The target is a MAM domain-containing protein from Ostreidae: MLEFVLQSYFGIGPSQGSYYAVFTSSSTTQQYAFLVAEAYLPEFSVRVTFDYTTYGTGKVYFSYGQGETTRYTSLFNSSGDNKVWKTASATIPAGKKSFYYFTGYAGGNGFGVVAIDNVRVTQL

The starting binder is a nanobody, numbered sequentially like the target: QVQLVESGGGLVQAGGSLRLSCAASGSTLNTVLMGWYRQAPGKQRELVATIHGEDIKDYADSVKGRFTISRDNAKNTVYLQMNSLKPEDTAVYYCRHTRLIGGRARDYWGQGTQVTVSS

Structure prediction before any mutation:
């Protein structure tokens, strides 16, 4: 049962507009963890922008769901080990009870890291 | 309260095929990730395949091209089609669901089903 460890990048709370979350594993069994948005998104269409980095066996996915039934759609997945911060964005269509989450993988065949930072939501 | 039951294991000759099933006792709503793991005697449990949502699939390198994960929401069931089986695929296979409940991830595991591949 592994989780992302939240670290404040610019202070405490979402009023800063940034998060720094890290998931690591050196387990011989690949592990995964979720970082779930704290609240539902506004009902209009939004763009979610975030920074990410991976190392070793690390992989990260960005997904969203809407409503009481969860049709979860993956909008982003990382490719390759890069050890540098990159910026990505994805559009979540207008809908009720919209939320997003990240899935991180690490371990299995060596040490891995997933880090997520600076998550921002803008109205479209 | 969610129970996962694997089935479809058994003894098969190398080169053969098996289809594992994992039925959930409740709705698969809120299930964000389904996966198959395996554990051979004296070894650690390893991830075999995952499916995110409806159709985003990922596989361990050792099974790519041979195994296919799929899901059927109407039957609350996830499948692992295993083709071109090899003796090193011998293991107990476990199903795992991850559900988001109240903004937290919760994991559910099946009891396991034995797959034995003879040479």

All structures and effects described here come from computational predictions of the binding interface, not from measurements.

The first variant carries N30V in CDR1. Judged against the baseline, here the starting design, its predicted hold on the target is neither firmer nor looser. The asparagine only grazes target E68, T70 and Y72, whereas valine rests against target T69, Y72 and F99. This added nonpolar contact brings no evident benefit, and N30 stays.

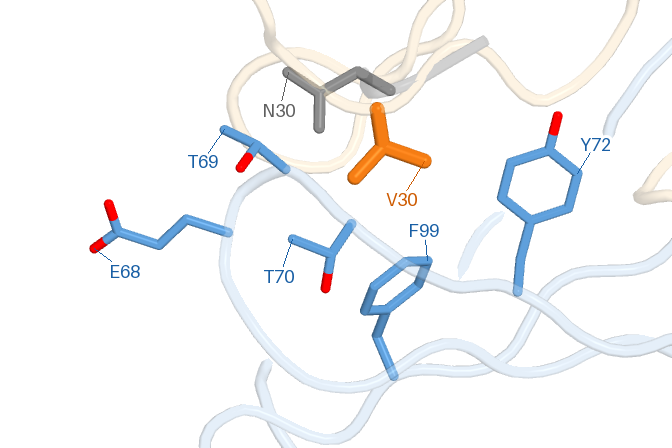
N30V beside target T69, Y72 and F99, with the old side chain gray, the new one orange and target residues blue. These views use one predicted model apiece and draw its polar contacts as dashes; the description keeps to bonds found in a majority of the models.

With L33W, also in CDR1, predicted affinity is neither gained nor lost. Tryptophan keeps leucine's packing against target Y32 and F34 and adds a hydrogen bond to target Y105. The site accepts the larger ring, but leucine appears sufficient and is retained.

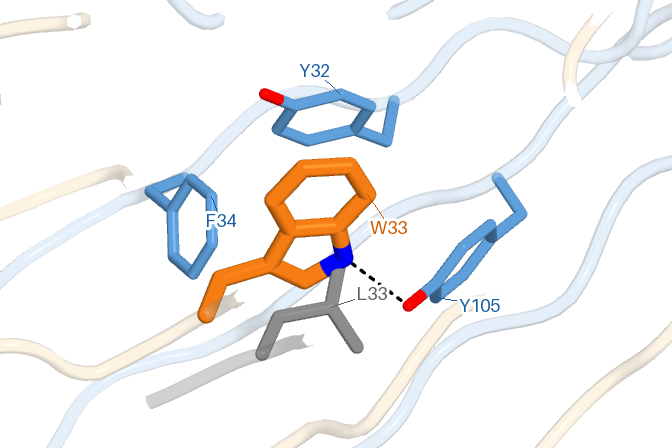
L33W with target Y32, F34 and Y105.

For L29M, T31K, D58G and R96K together, the predicted change in binding is a decrease. In the baseline, L29 lies against target T69, T31 brushes target T70 and Y72, D58 forms a salt bridge with target K59, and R96 hydrogen-bonds to target Y32. Glycine cannot make that salt bridge, but the variant has no reliable pose and no single replacement can be blamed. All four are discarded.

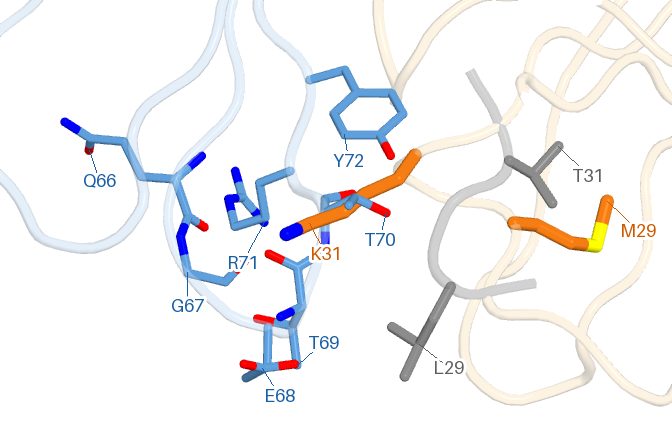
T31K and L29M, overlaid on the earlier design's pose, near target Q66 through Y72.

The replacement V32F in CDR1 loosens the modelled hold. Valine nestles among three target aromatics, F34, Y72 and Y101. Phenylalanine is also hydrophobic but much larger, so crowding is a plausible cause, although its placement is too uncertain to confirm this. Valine stays.

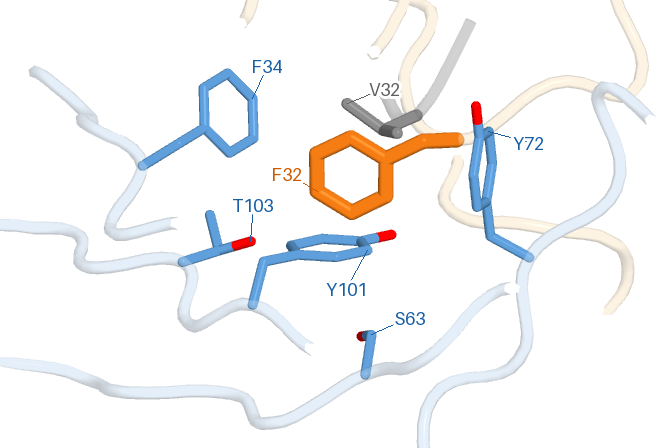
V32F with target F34, Y72 and Y101.

T50D in CDR2 leaves the nanobody an equally good binder in the prediction. Threonine hardly reaches target Y105, while aspartate lies against it and forms a hydrogen bond. The cost of drawing a carboxylate out of water may cancel that gain. The baseline is unchanged.

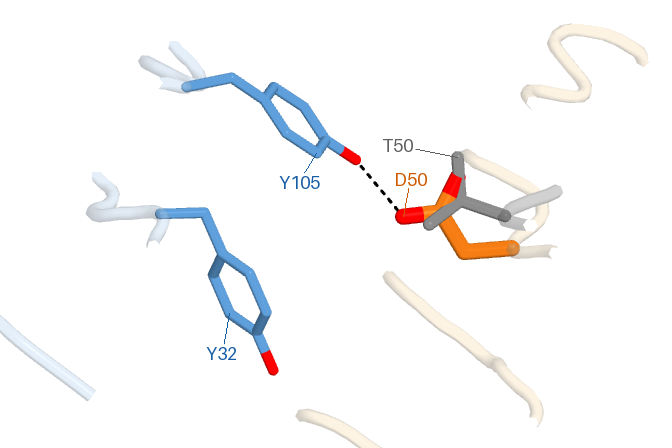
T50D with target Y32 and Y105.

The computed affinity of the T98R variant comes out behind the baseline. This CDR3 threonine sits against the ring of target F34. A long, charged arginine may fit poorly in its place, though the model gives no dependable arrangement to inspect. Threonine is kept.

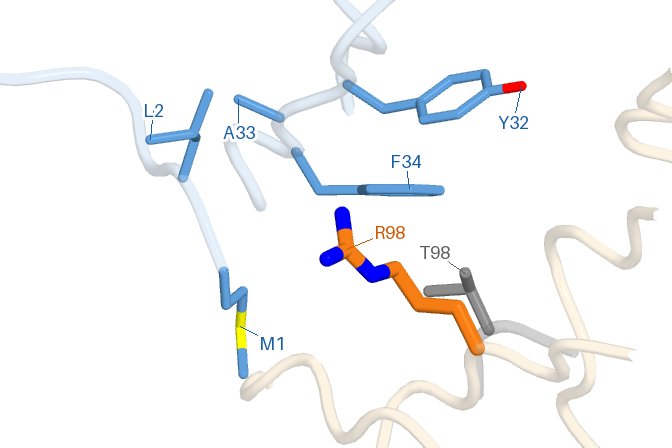
T98R near target Y32, A33 and F34.

With L100M in CDR3, the predicted grip is no firmer or looser than the baseline's. Leucine contacts target V36 and Y101, and the more flexible methionine also reaches target F34. Either hydrophobic side chain seems to serve, so L100 remains.

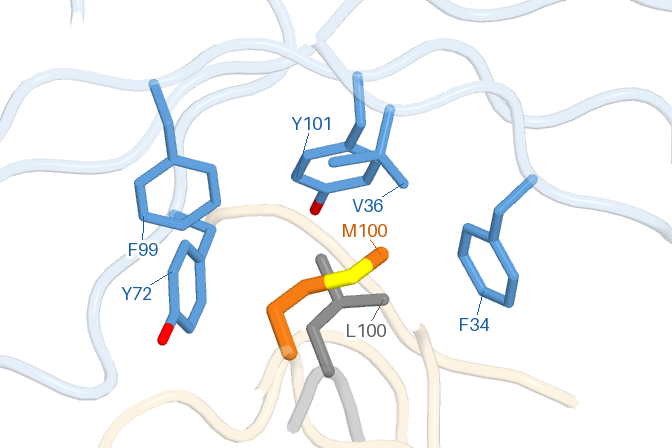
L100M with target F34, V36 and Y101.

As a result of D58A in CDR2, predicted affinity is lost. Alanine removes the carboxylate that pairs with target K59, and the complex no longer settles into a trustworthy pose. This single replacement suggests that the target lysine needs a polar partner. It is not adopted.

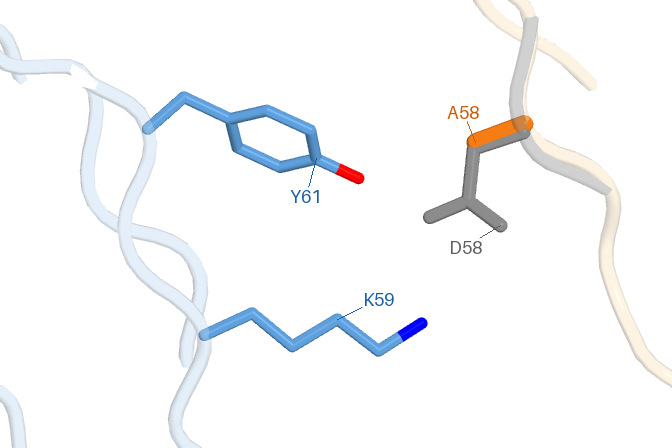
D58A, overlaid on the earlier design's pose, with target K59 and Y61.

Combining N30H, T31Y, E54N and A105F gives a decrease in computed binding. Baseline N30 and T31 lightly touch the target loop around T70, E54 forms a salt bridge with target R71, and A105 meets target F34. The variant removes that charge pair and introduces bulky rings, but without a credible pose these effects cannot be separated. None is carried forward.

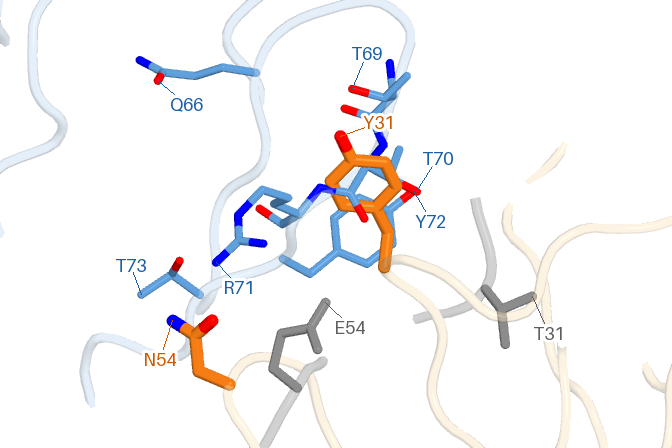
T31Y and E54N, overlaid on the earlier design's pose, near target T70, R71 and Y72.

The replacement G103L in CDR3 makes the predicted hold much tighter. Glycine, lacking a side chain, scarcely touches target V36. Leucine reaches across target V36, A39, Y40 and F99, and covering this largely unused hydrophobic patch probably explains the gain. Nearby, binder L100 shifts from target Y101 to F99, while binder N30 gains a hydrogen bond to the backbone of target T69. This variant becomes the baseline.

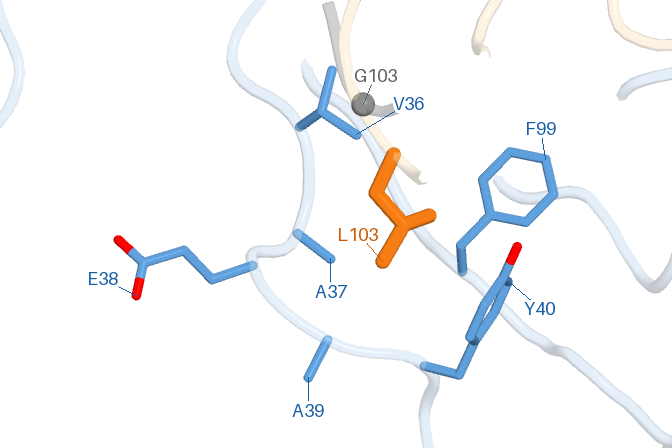
G103L with target V36, A39, Y40 and F99.

N30W leaves an equally good binder, as modelled. In the new baseline, N30 hydrogen-bonds to target T69 and Y72 through both its backbone and its side chain. Tryptophan preserves the backbone bonds and trades the others for a bond to the backbone of target G67 and packing against target E68 and F99. The exchange appears balanced, and asparagine stays.

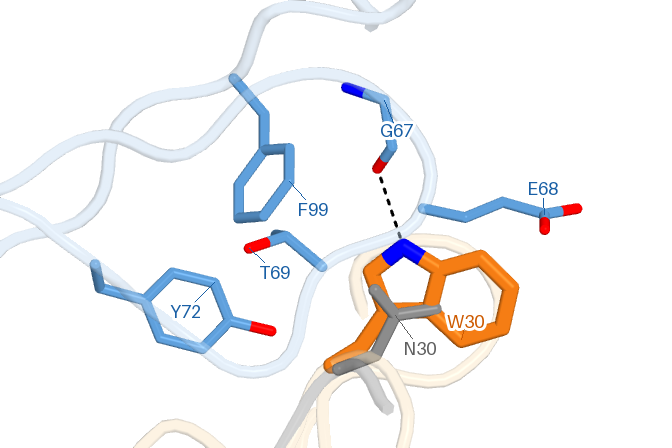
N30W with target G67, E68, T69, Y72 and F99.

The predicted affinity of the V32T variant comes out far behind the baseline. Threonine resembles valine in shape but has a hydroxyl in place of a methyl, and it makes only glancing contact with target F34, Y72 and Y101. Binder L29 and N30 also lose contacts with target T69. Together with V32F, this suggests a pocket selective for both nonpolar character and size. Valine is retained.

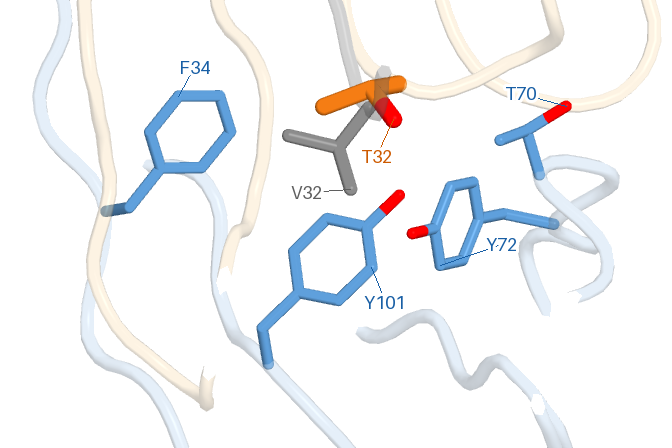
V32T with target F34, T70, Y72 and Y101.

Judged against the baseline, the G53D variant has a firmer predicted hold. This CDR2 glycine merely skims target Y72 and Y101. Aspartate hydrogen-bonds to target S63 and Y101 and lies against target Y72, T73 and S74, although binder N30 loses a bond to target Y72. The serine and tyrosine hydroxyls are well suited to a carboxylate, which likely accounts for the improvement. G53D joins the baseline.

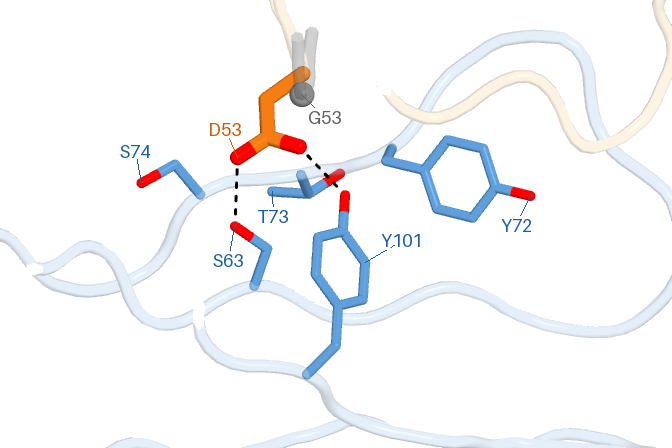
G53D with target S63, Y72, T73, S74 and Y101.

With V32I, M34V, H52L and D58N together, predicted affinity is gained. In CDR1, isoleucine keeps valine's contacts with target F34, Y72 and Y101, while position 34 has no consistent target contact before or after. In CDR2, leucine keeps histidine's packing on target Y61 and adds target T103. N58 gives up aspartate's salt bridge to target K59 and hydrogen bond to target Y61, and instead hydrogen-bonds to target K59 and Q30. The lysine thus retains a polar partner, which alanine could not provide. No replacement can be credited alone, and all four enter the baseline.

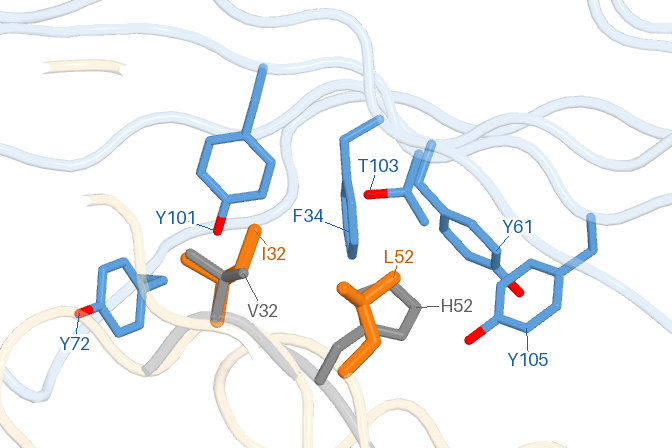
V32I and H52L with target F34, Y61, Y72, Y101 and T103.

For T50I, D53E, E54Y and A105S, the predicted change in binding is a large decrease. I50 still touches target Y32 but lacks threonine's hydrogen bond to target Y105. E53 keeps the bonds to target S63 and Y101 but loses packing on target Y72. Y54 gives up contact with target R71, and S105 with target M1. Binder L52 also leaves target Y61, and binder N58 loses its bond to target K59. The disruption is widespread and cannot be assigned to one replacement. The baseline stands.

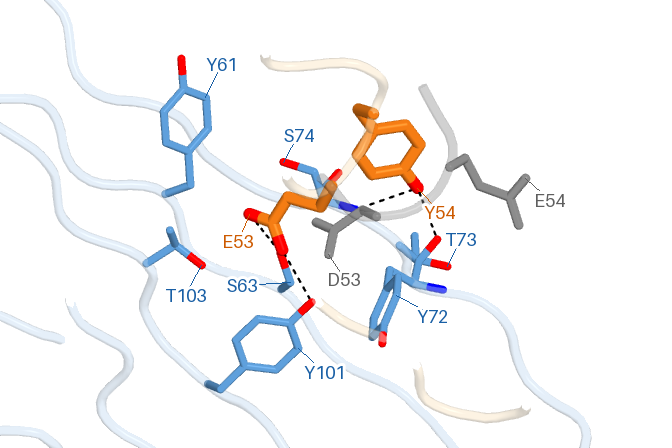
D53E and E54Y with target Y61, S63, Y72 and Y101.

The best design carries V32I, M34V, H52L, G53D, D58N and G103L. It has a confidently modelled interface and is predicted to bind far better than the start: QVQLVESGGGLVQAGGSLRLSCAASGSTLNTILVGWYRQAPGKQRELVATILDEDIKNYADSVKGRFTISRDNAKNTVYLQMNSLKPEDTAVYYCRHTRLIGLRARDYWGQGTQVTVSS

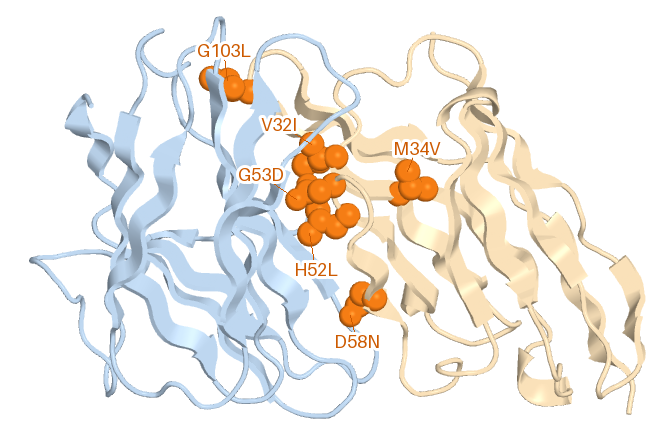
The final complex, with the target pale blue, the binder pale orange and side chains that differ from the start as orange spheres.

The predictions favor a binder that covers this target's aromatic surface with moderately sized aliphatic side chains. Leucine at binder position 103 covers target V36, A39, Y40 and F99, supported by leucine or methionine at 100. Valine or isoleucine at 32 fits among target F34, Y72 and Y101, with L33 and T98 also resting on target F34 and L52 on target Y61.

Polar groups are favored where they find suitable partners: aspartate at binder position 53 for target S63 and Y101, and aspartate or asparagine at 58 for target K59. The best design also retains bonds from binder R96 to target Y32 and from the CDR1 backbone to target T69 and Y72.

The predictions disfavor phenylalanine or threonine at binder position 32, arginine at 98 and alanine at 58. Extra contacts at 30, 33, 50 and 100 bring no clear benefit. The clearest predicted gains come from giving glycines beside unused target surface a side chain that matches its chemistry.